Target, a PTS EIIA type-2 domain-containing protein: MKDEFIEKIEVSVTSQREAYHWLASSLYPGEEEKISILMEAFLMREQNGNIQIEEGIILPHIEHELITESKIIILYPQKTIIQWNEAIEQVDLILFVLLSPNETTEKKKKIANFMRCLADERFIQTLKKIRRDKR

Starting nanobody (VHH): QWQLVESGGGLVQAGGSLRLSCTASGFTVSDYPVGWYRQTAGNEREWVAFIYFGSLTDYADSVKGRFTISRDNAKNTVYLQMNSLKPEDTAVYYCAANRYHAGGKKTYWGQGTPVTVSS

This is the structural model for those sequences.
């Protein structure tokens, strides 16, 4: 049941900090130091390069030792997040891609395939459509 | 104005090595998938290797174990280290970058750098 590589979830988060805190807390409930380390990793990723792939869609992606199992989490905020940072004005869809440094070749291929599919507009529309169907 | 400029191609004997470089302008190589295709006369371009983020790379079966893709973010450059070269590796090698989305597939190409592997 819960072994799907790609998880889709709707969450009530209203800011960059809330979204990253939600993700880190889901991995390390109650472990404040690990939560802070992961949030900083996501913030550093944004400083190192653009995470926006389309208007309203961001792709926060990291490889980090605190990621013990690689996964993709497609987060749908219940309401559009306004002013994610100074450059990203609106966020409707968050594509978290989490890579363990010790990941198997099989799962690395699944992640690489997902990243390759993001160049396909039909795939992007499918991700948007899934939210509308699940309401 | 995305641009990709390849260099490092040439003539090498079988068993030898070459390192190809692809320098990007107009975008940051760590933001998008960047990699290599190759083409022989009369054939379609063949996907060779791509680098994504972190340690995430992928290779065609025909080059796995012999080719290594890497990235230098300070130089905005992607490298393809080609070892144990075979005559079958003879081709024009193209750097390619993919946007995460497009109205259909959107691939940006370099000019190509020819590689010849003599037997």
């Amino acid at each position: 049941m819960k072994d799907e590589f790609i998880e889709k979830i709707e969450v009530s988060v209203t800011s960059q900090r809330e979204a990253y805190h939600w993700l880190a807390s889901s991995l390390y409930p109650g472990e404040e130091e690990k939560i802070s380390i992961l949030m900083e990793a996501f913030l550093m990723r944004e400083q190192n390069g653009n995470i926006q792939i389309e208007e309203g869609i961001i792709l926060p992606h990291i490889e980090h030792e605190l990621i013990t199992e690689s996964k993709i989490i497609i987060l749908y905020p219940q309401k559009t997040i306004i002013q994610w940072n100074e450059a990203i004005e609106q966020v409707d869809l968050i594509l978290f891609v989490l890579l363990s440094p010790n990941e198997t070749t099989e799962k690395k291929k699944k992640i690489a395939n997902f990243m390759r599919c993001l160049a396909d507009e039909r795939f992007i529309q499918t991700l948007k459509k899934i939210r509308r169907d699940k309401r | 104005q995305w641009q990709l400029v390849e260099s490092g191609g040439g003539l090498v004997q079988a068993g030898g090595s070459l390192r190809l470089s692809c320098t990007a302008s107009g975008f940051t190589v760590s933001d998008y998938p960047v990699g290599w295709y190759r083409q022989t006369a009369g054939n379609e371009r063949e996907w060779v290797a791509f680098i994504y983020f972190g340690s995430l790379t992928d290779y065609a079966d025909s080059v796995k174990g012999r080719f290594t893709i890497s990235r230098d973010n300070a130089k905005n450059t992607v490298y393809l280290q080609m070892n144990s070269l075979k005559p079958e590796d003879t081709a024009v090698y193209y750097c390619a970058a993919n946007r995460y989305h497009a109205g259909g597939k959107k691939t940006y190409w370099g000019q190509g750098t020819p590689v010849t592997v003599s037997s």

The site combines target strand residues H61, I62, E63, V97 and L99, a helical face carrying K108, I111, A112, M115 and R116, and loop residues I53 and L59. The starting nanobody engages it mainly through CDR2, with Y100 contributing from CDR3. Numbering runs sequentially along each chain, without an antibody scheme. All structures and binding outcomes here come from prediction, not measurement.

## Mutant 1: Y52L

In CDR2, Y52 rests against target A112 and M115 and hydrogen-bonds to R116. With leucine there, predicted affinity decreases sharply, and the nanobody cannot be placed reliably. Leucine is hydrophobic too, so the loss probably reflects the missing ring, hydroxyl or both.

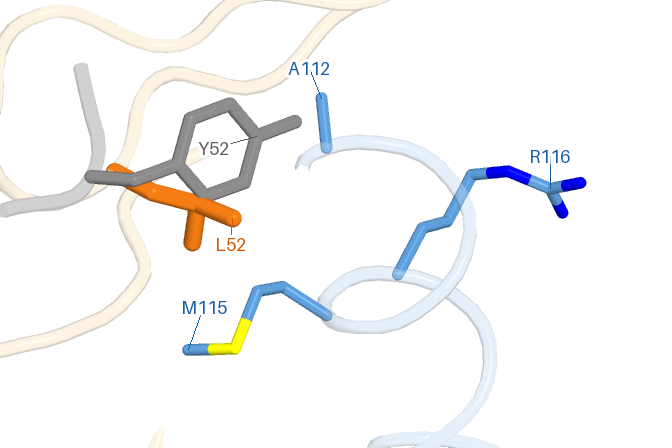
Y52L beside target A112, M115 and R116, with the old side chain gray, the new one orange and target residues blue. These views use one predicted model apiece and draw its polar contacts as dashes; the text goes by what most predictions agree on, which may be fewer bonds.

## Mutant 2: F53S+S55Y

Binder F53 lies against target H61, I62, V97, L99, I111 and M115, while nearby S55 hydrogen-bonds to target E63. The pair ranks worse than the start and yields no trustworthy pose. Serine would cover little of this largely hydrophobic patch, although the bulky tyrosine may share the blame.

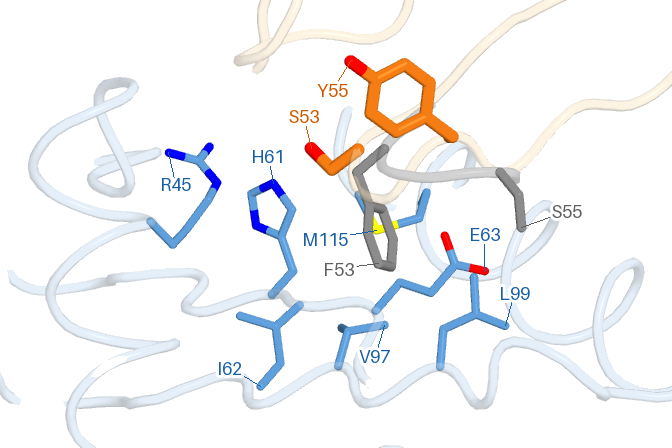
F53S+S55Y laid onto the earlier pose, near target H61, I62, E63 and V97.

## Mutant 3: F53H+D58Q

This mutant changes F53 along with D58, a CDR2 residue that touches target A112 and forms a salt bridge with R116. The modelled interaction gets much weaker, and its geometry is uncertain. Histidine makes the ring more polar and glutamine removes the charge, so either could be costly.

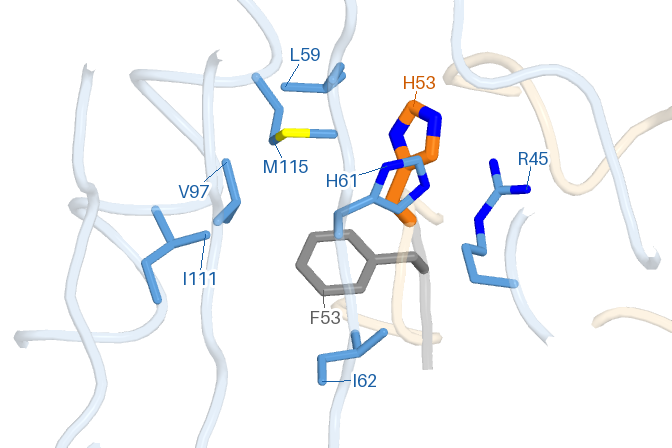
F53H laid onto the earlier pose, near target H61, I62, V97 and M115.

## Mutant 4: L56S

L56 in CDR2 leans on the target helix at K108, I111 and A112. Serine is expected to reduce affinity. No dependable pose emerges, but a small polar group seems a poor partner for this mostly aliphatic surface.

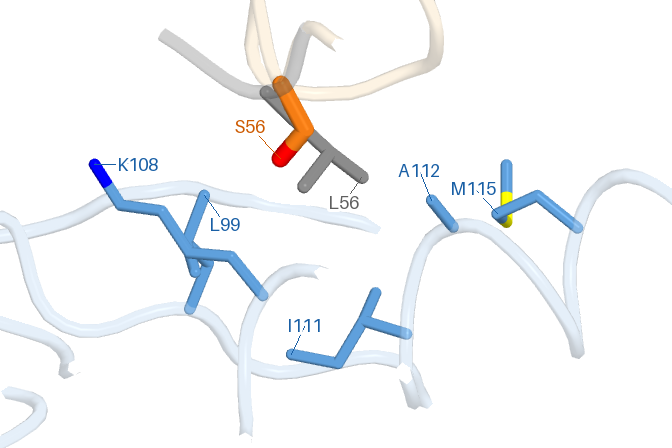
L56S laid onto the earlier pose, beside target K108, I111 and A112.

## Mutant 5: L56Y

The same helix-facing leucine now becomes a larger, aromatic residue. This mutant underperforms the start in silico, with no settled placement. Taken with the serine result, this suggests that the spot prefers a medium-sized aliphatic side chain.

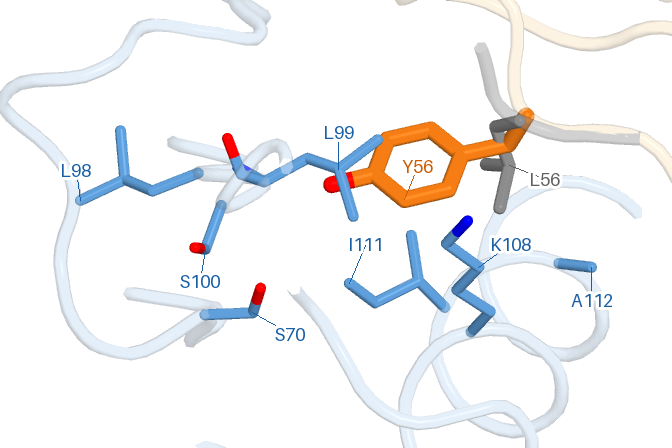
L56Y laid onto the earlier pose, near target L99, K108, I111 and A112.

## Mutant 6: S30P+L56V

S30 in CDR1 has no consistent contact with the target, whereas L56 meets its helix. Predicted affinity falls steeply, and the new contacts cannot be read reliably. Valine may be too short, or proline may distort CDR1; the pair does not separate these possibilities.

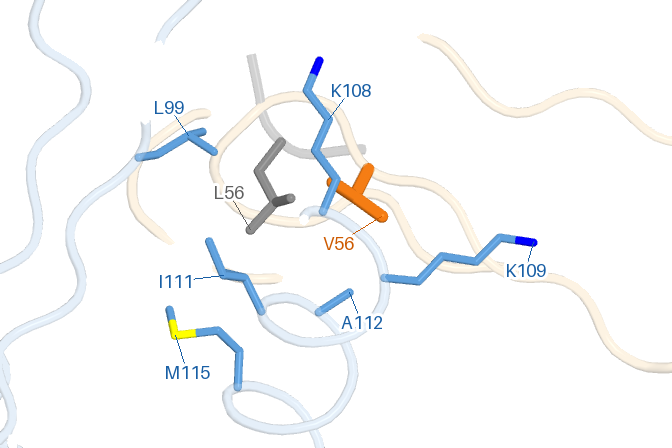
L56V with target L99, K108, I111 and A112.

## Mutant 7: D31L+L56I

D31 in CDR1 only grazes target R45 and G49, and it changes here together with the helix-facing L56. The combination ranks better than the start and becomes the best design so far.

L31 now nestles against target R45 and N48, while I56 keeps the helix contacts and adds target L99. Binder Y32 gains a hydrogen bond to the backbone of target N50. Improved packing plausibly outweighs two losses: the hydrogen bonds from S55 to target E63, and the salt bridge from D58 to target R116.

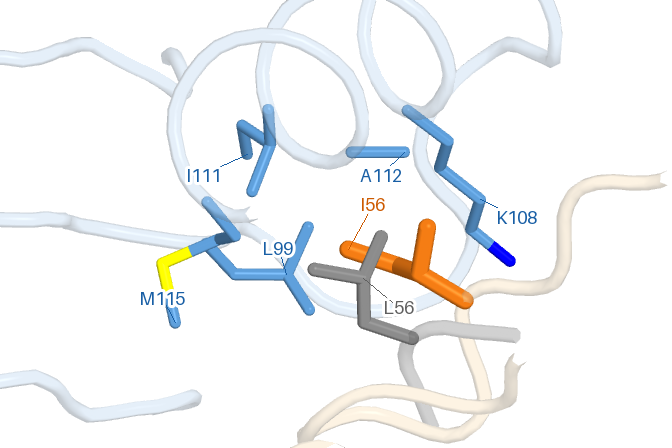
L56I among target L99, K108, I111, A112 and M115.

## Mutant 8: G103Y

G103 in CDR3 has no side chain and makes no lasting target contact. Tyrosine is expected to enhance affinity, and it is carried forward.

Y103 reaches target A119 and the pose shifts. D58 regains its salt bridge to target R116, and binder R99 and H101 both hydrogen-bond to target N50, although Y100 leaves target L59. The benefit may owe as much to this resettling as to the ring itself.

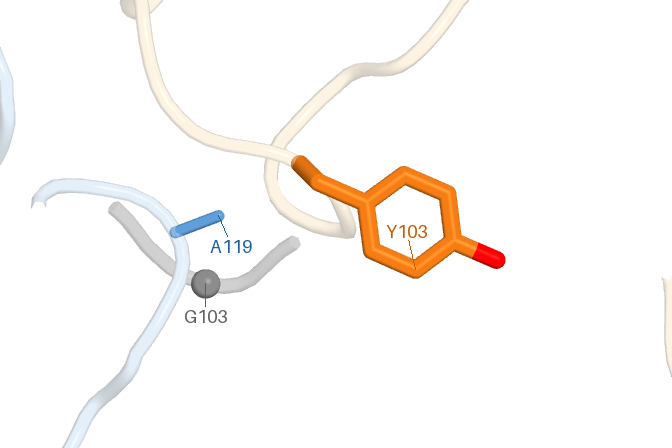
G103Y near target A119, with the old binder laid onto the new pose.

## Mutant 9: F53P

In the best design so far, F53 covers target H61, I62, V97 and L99. Proline ranks far worse. The nanobody adopts a different pose, with P53 against target C117. Proline removes the aromatic ring and constrains the backbone, which probably undermines the original fit of CDR2.

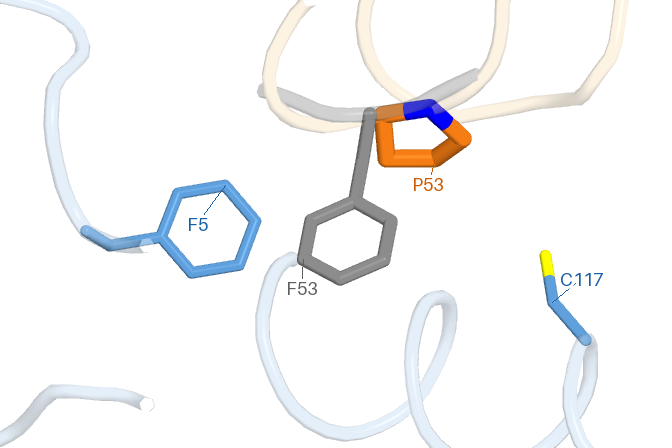
F53P near target F5 and C117, with the old binder laid onto the new pose.

## Mutant 10: Y52I+F53L

Two adjacent CDR2 aromatics become aliphatic: Y52, which touches target A112 and M115, and F53, which covers the strand patch. The modelled interaction weakens greatly, leaving no credible pose. Hydrophobicity alone appears insufficient at one or both positions.

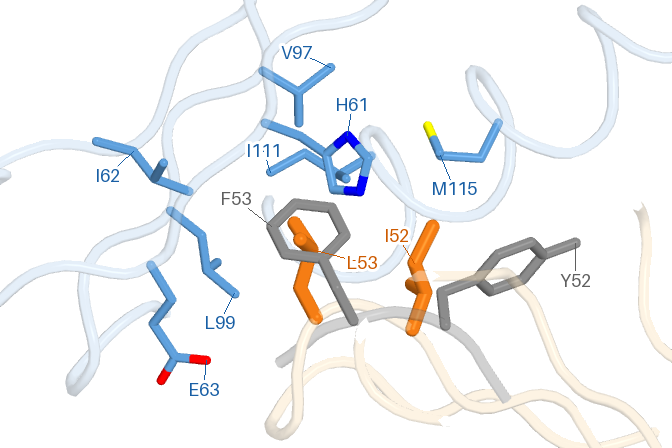
Y52I+F53L with target H61, I62, V97, L99 and M115.

## Mutant 11: G54D+I56L

G54 in CDR2 lightly brushes target E63, L99 and K108, while I56 contacts target L99 and the helix. Predicted affinity decreases. In a different pose, D54 forms a salt bridge with target K110, and L56 meets target K8, F123 and I130. Aspartate may be hard to accommodate near target E63 in the original arrangement, though the leucine could also contribute.

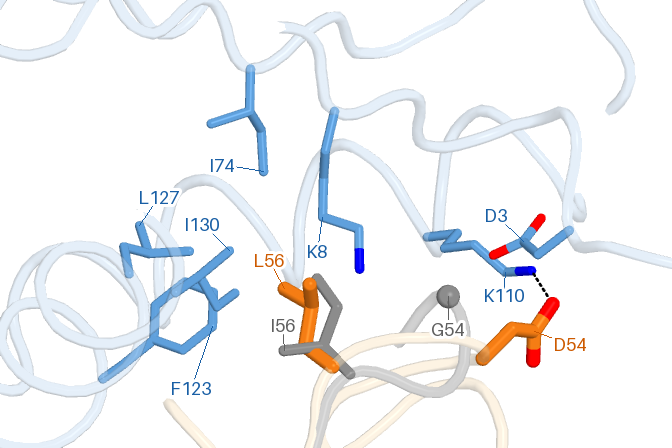
G54D+I56L near target K8, K110, F123 and I130, with the old binder laid onto the new pose.

## Mutant 12: F53L

Here F53 alone gives up its ring over the target strands, with binder Y52 intact. The mutant underperforms badly in silico. The nanobody sits differently, bringing L53 to target N113 and F114. The strand patch seems to need a broad, flat side chain that leucine cannot mimic.

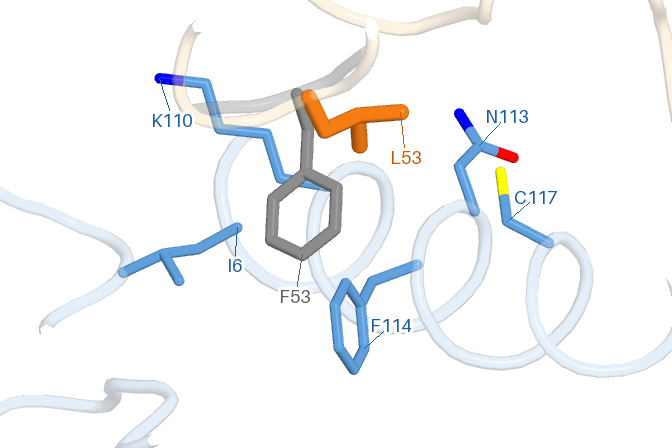
F53L near target N113 and F114, with the old binder laid onto the new pose.

## Mutant 13: A102L

A102 in CDR3 only just reaches target L118 and A119. With leucine, predicted affinity increases, making this the best design so far.

L102 lies against target I53 and L118, and probably buries hydrophobic surface that alanine leaves open. Binder H101 also gains contact with target I53, and backbone hydrogen bonds appear from L31 to target H61 and from G54 to target K108. Y103 gives up its contact with target A119.

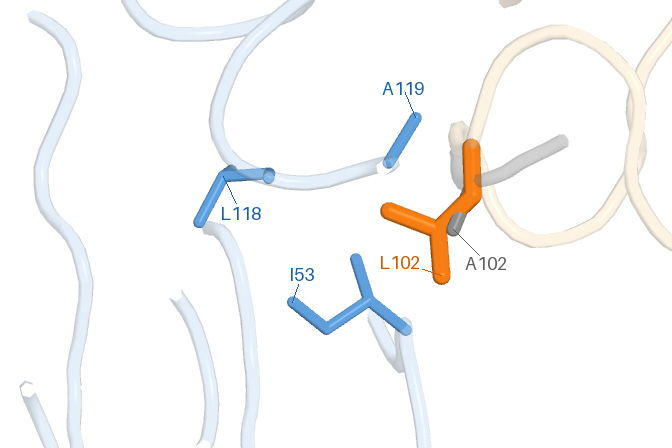
A102L beside target I53, L118 and A119.

## Mutant 14: R99Y

R99 in CDR3 uses its backbone to hydrogen-bond to target N50. Tyrosine makes the modelled interaction much weaker.

The pose shifts and Y99 scarcely meets target N50. Despite some new packing elsewhere, the binder loses the links from H101 to target N50, G54 to target K108 and D58 to target R116. A side chain can apparently matter even when the contact runs through the backbone, perhaps by shaping the loop.

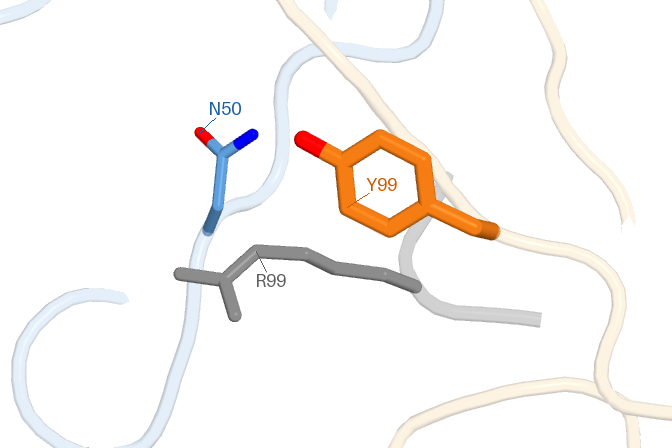
R99Y next to target N50.

## Mutant 15: L31D

L31 sits against target R45 and N48, and its backbone hydrogen-bonds to target R45 and H61. Restoring the starting aspartate is expected to reduce affinity greatly. No reliable pose results, but this single change shows that the leucine matters in the prediction. It likely suits the hydrocarbon stem of target R45: a nearby arginine does not automatically call for an acidic partner.

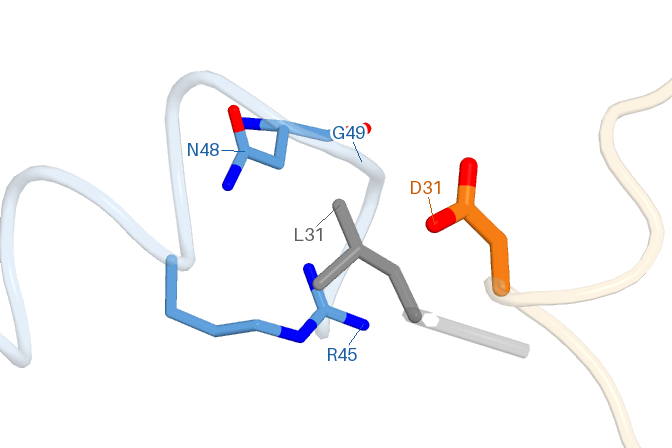
L31D with target R45, N48 and G49.

## Mutant 16: F53L

F53 still covers target H61, I62, V97 and L99, and leucine now replaces it in a design that carries L102. The result ranks far worse. L53 again ends up at target N113 and F114 in a different pose, suggesting that added CDR3 packing cannot make up for the ring.

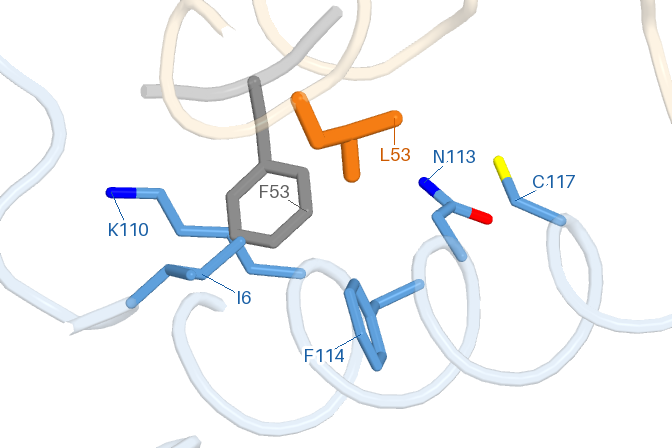
F53L near target K110, N113 and F114, with the old binder laid onto the new pose.

## Mutant 17: Y32P

Y32 in CDR1 lies along target G49 and N50 and hydrogen-bonds to the backbone of the latter. Predicted affinity drops sharply with proline, and the placement becomes uncertain. Likely causes are the lost grip on the target loop, an altered CDR1 backbone, or both.

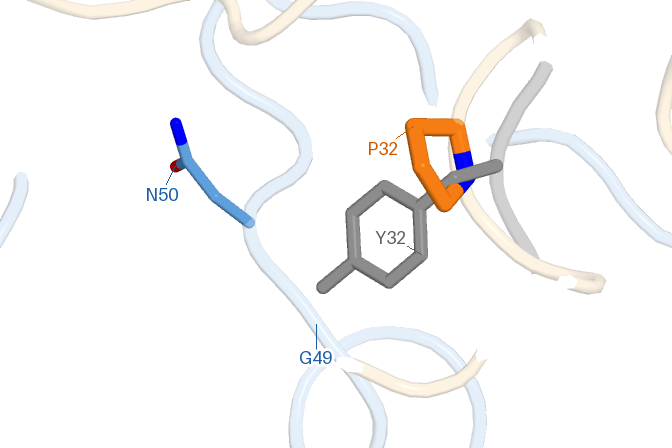
Y32P beside target G49 and N50.

## Mutant 18: I56L

I56, in contact with target K108, I111 and A112, returns to the starting leucine. This mutant underperforms in silico, so isoleucine stays.

L56 touches target L99, K108 and I111. Binder F50 and Y103 gain contacts, but L102 leaves target I53 and L118, and L31 loses its hydrogen bond to target H61. Since the two side chains are isomers, the position of the branch probably affects how the whole nanobody sits.

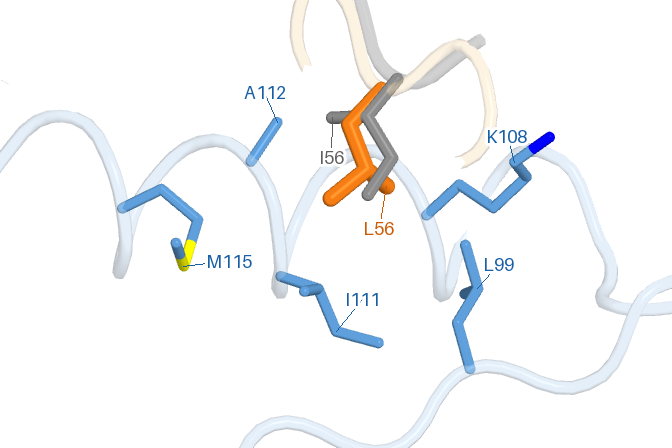
I56L among target L99, K108, I111 and A112.

## The resulting design

The overall best is mutant 13, which carries D31L+L56I+A102L+G103Y. It ranks far better than the start, and its interface is predicted with confidence.

Final sequence: QWQLVESGGGLVQAGGSLRLSCTASGFTVSLYPVGWYRQTAGNEREWVAFIYFGSITDYADSVKGRFTISRDNAKNTVYLQMNSLKPEDTAVYYCAANRYHLYGKKTYWGQGTPVTVSS

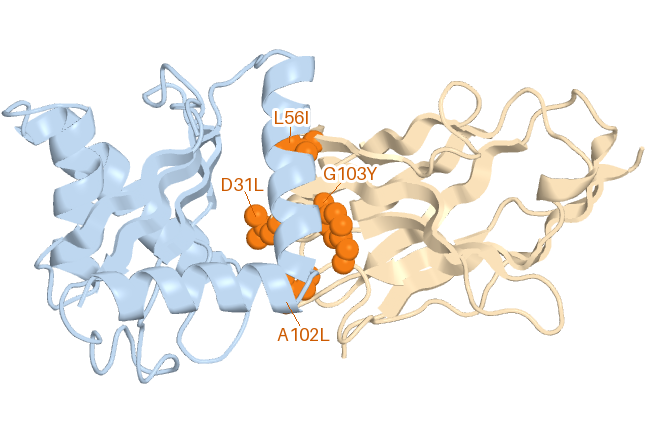
The final complex, with the target pale blue, the binder pale orange and side chains that differ from the start as orange spheres.

## What this target wants

In CDR2, the predictions favor aromatics at binder positions 52 and 53: tyrosine against target H61 and M115, and phenylalanine over target H61, I62, V97 and L99. Isoleucine is the preferred residue among those tried at 56, facing the target helix. Binder G54 and D58 add polar links to target K108 and R116, though neither is tested alone.

In CDR1, they favor leucine at 31 against target R45 and N48, and tyrosine at 32 along target G49 and N50. In CDR3, they favor keeping R99, whose backbone bonds to target N50, and placing larger side chains at 102 and 103. Leucine at 102 spans target I53 and L118, while tyrosine at 103 ends up against target M115.

The predictions argue against leucine at binder positions 52 or 53, proline at 32 or 53, aspartate at 31, tyrosine at 99, and serine or tyrosine at 56. Shape appears to count as much as hydrophobicity, since even exchanging isoleucine for leucine at 56 lowers predicted affinity.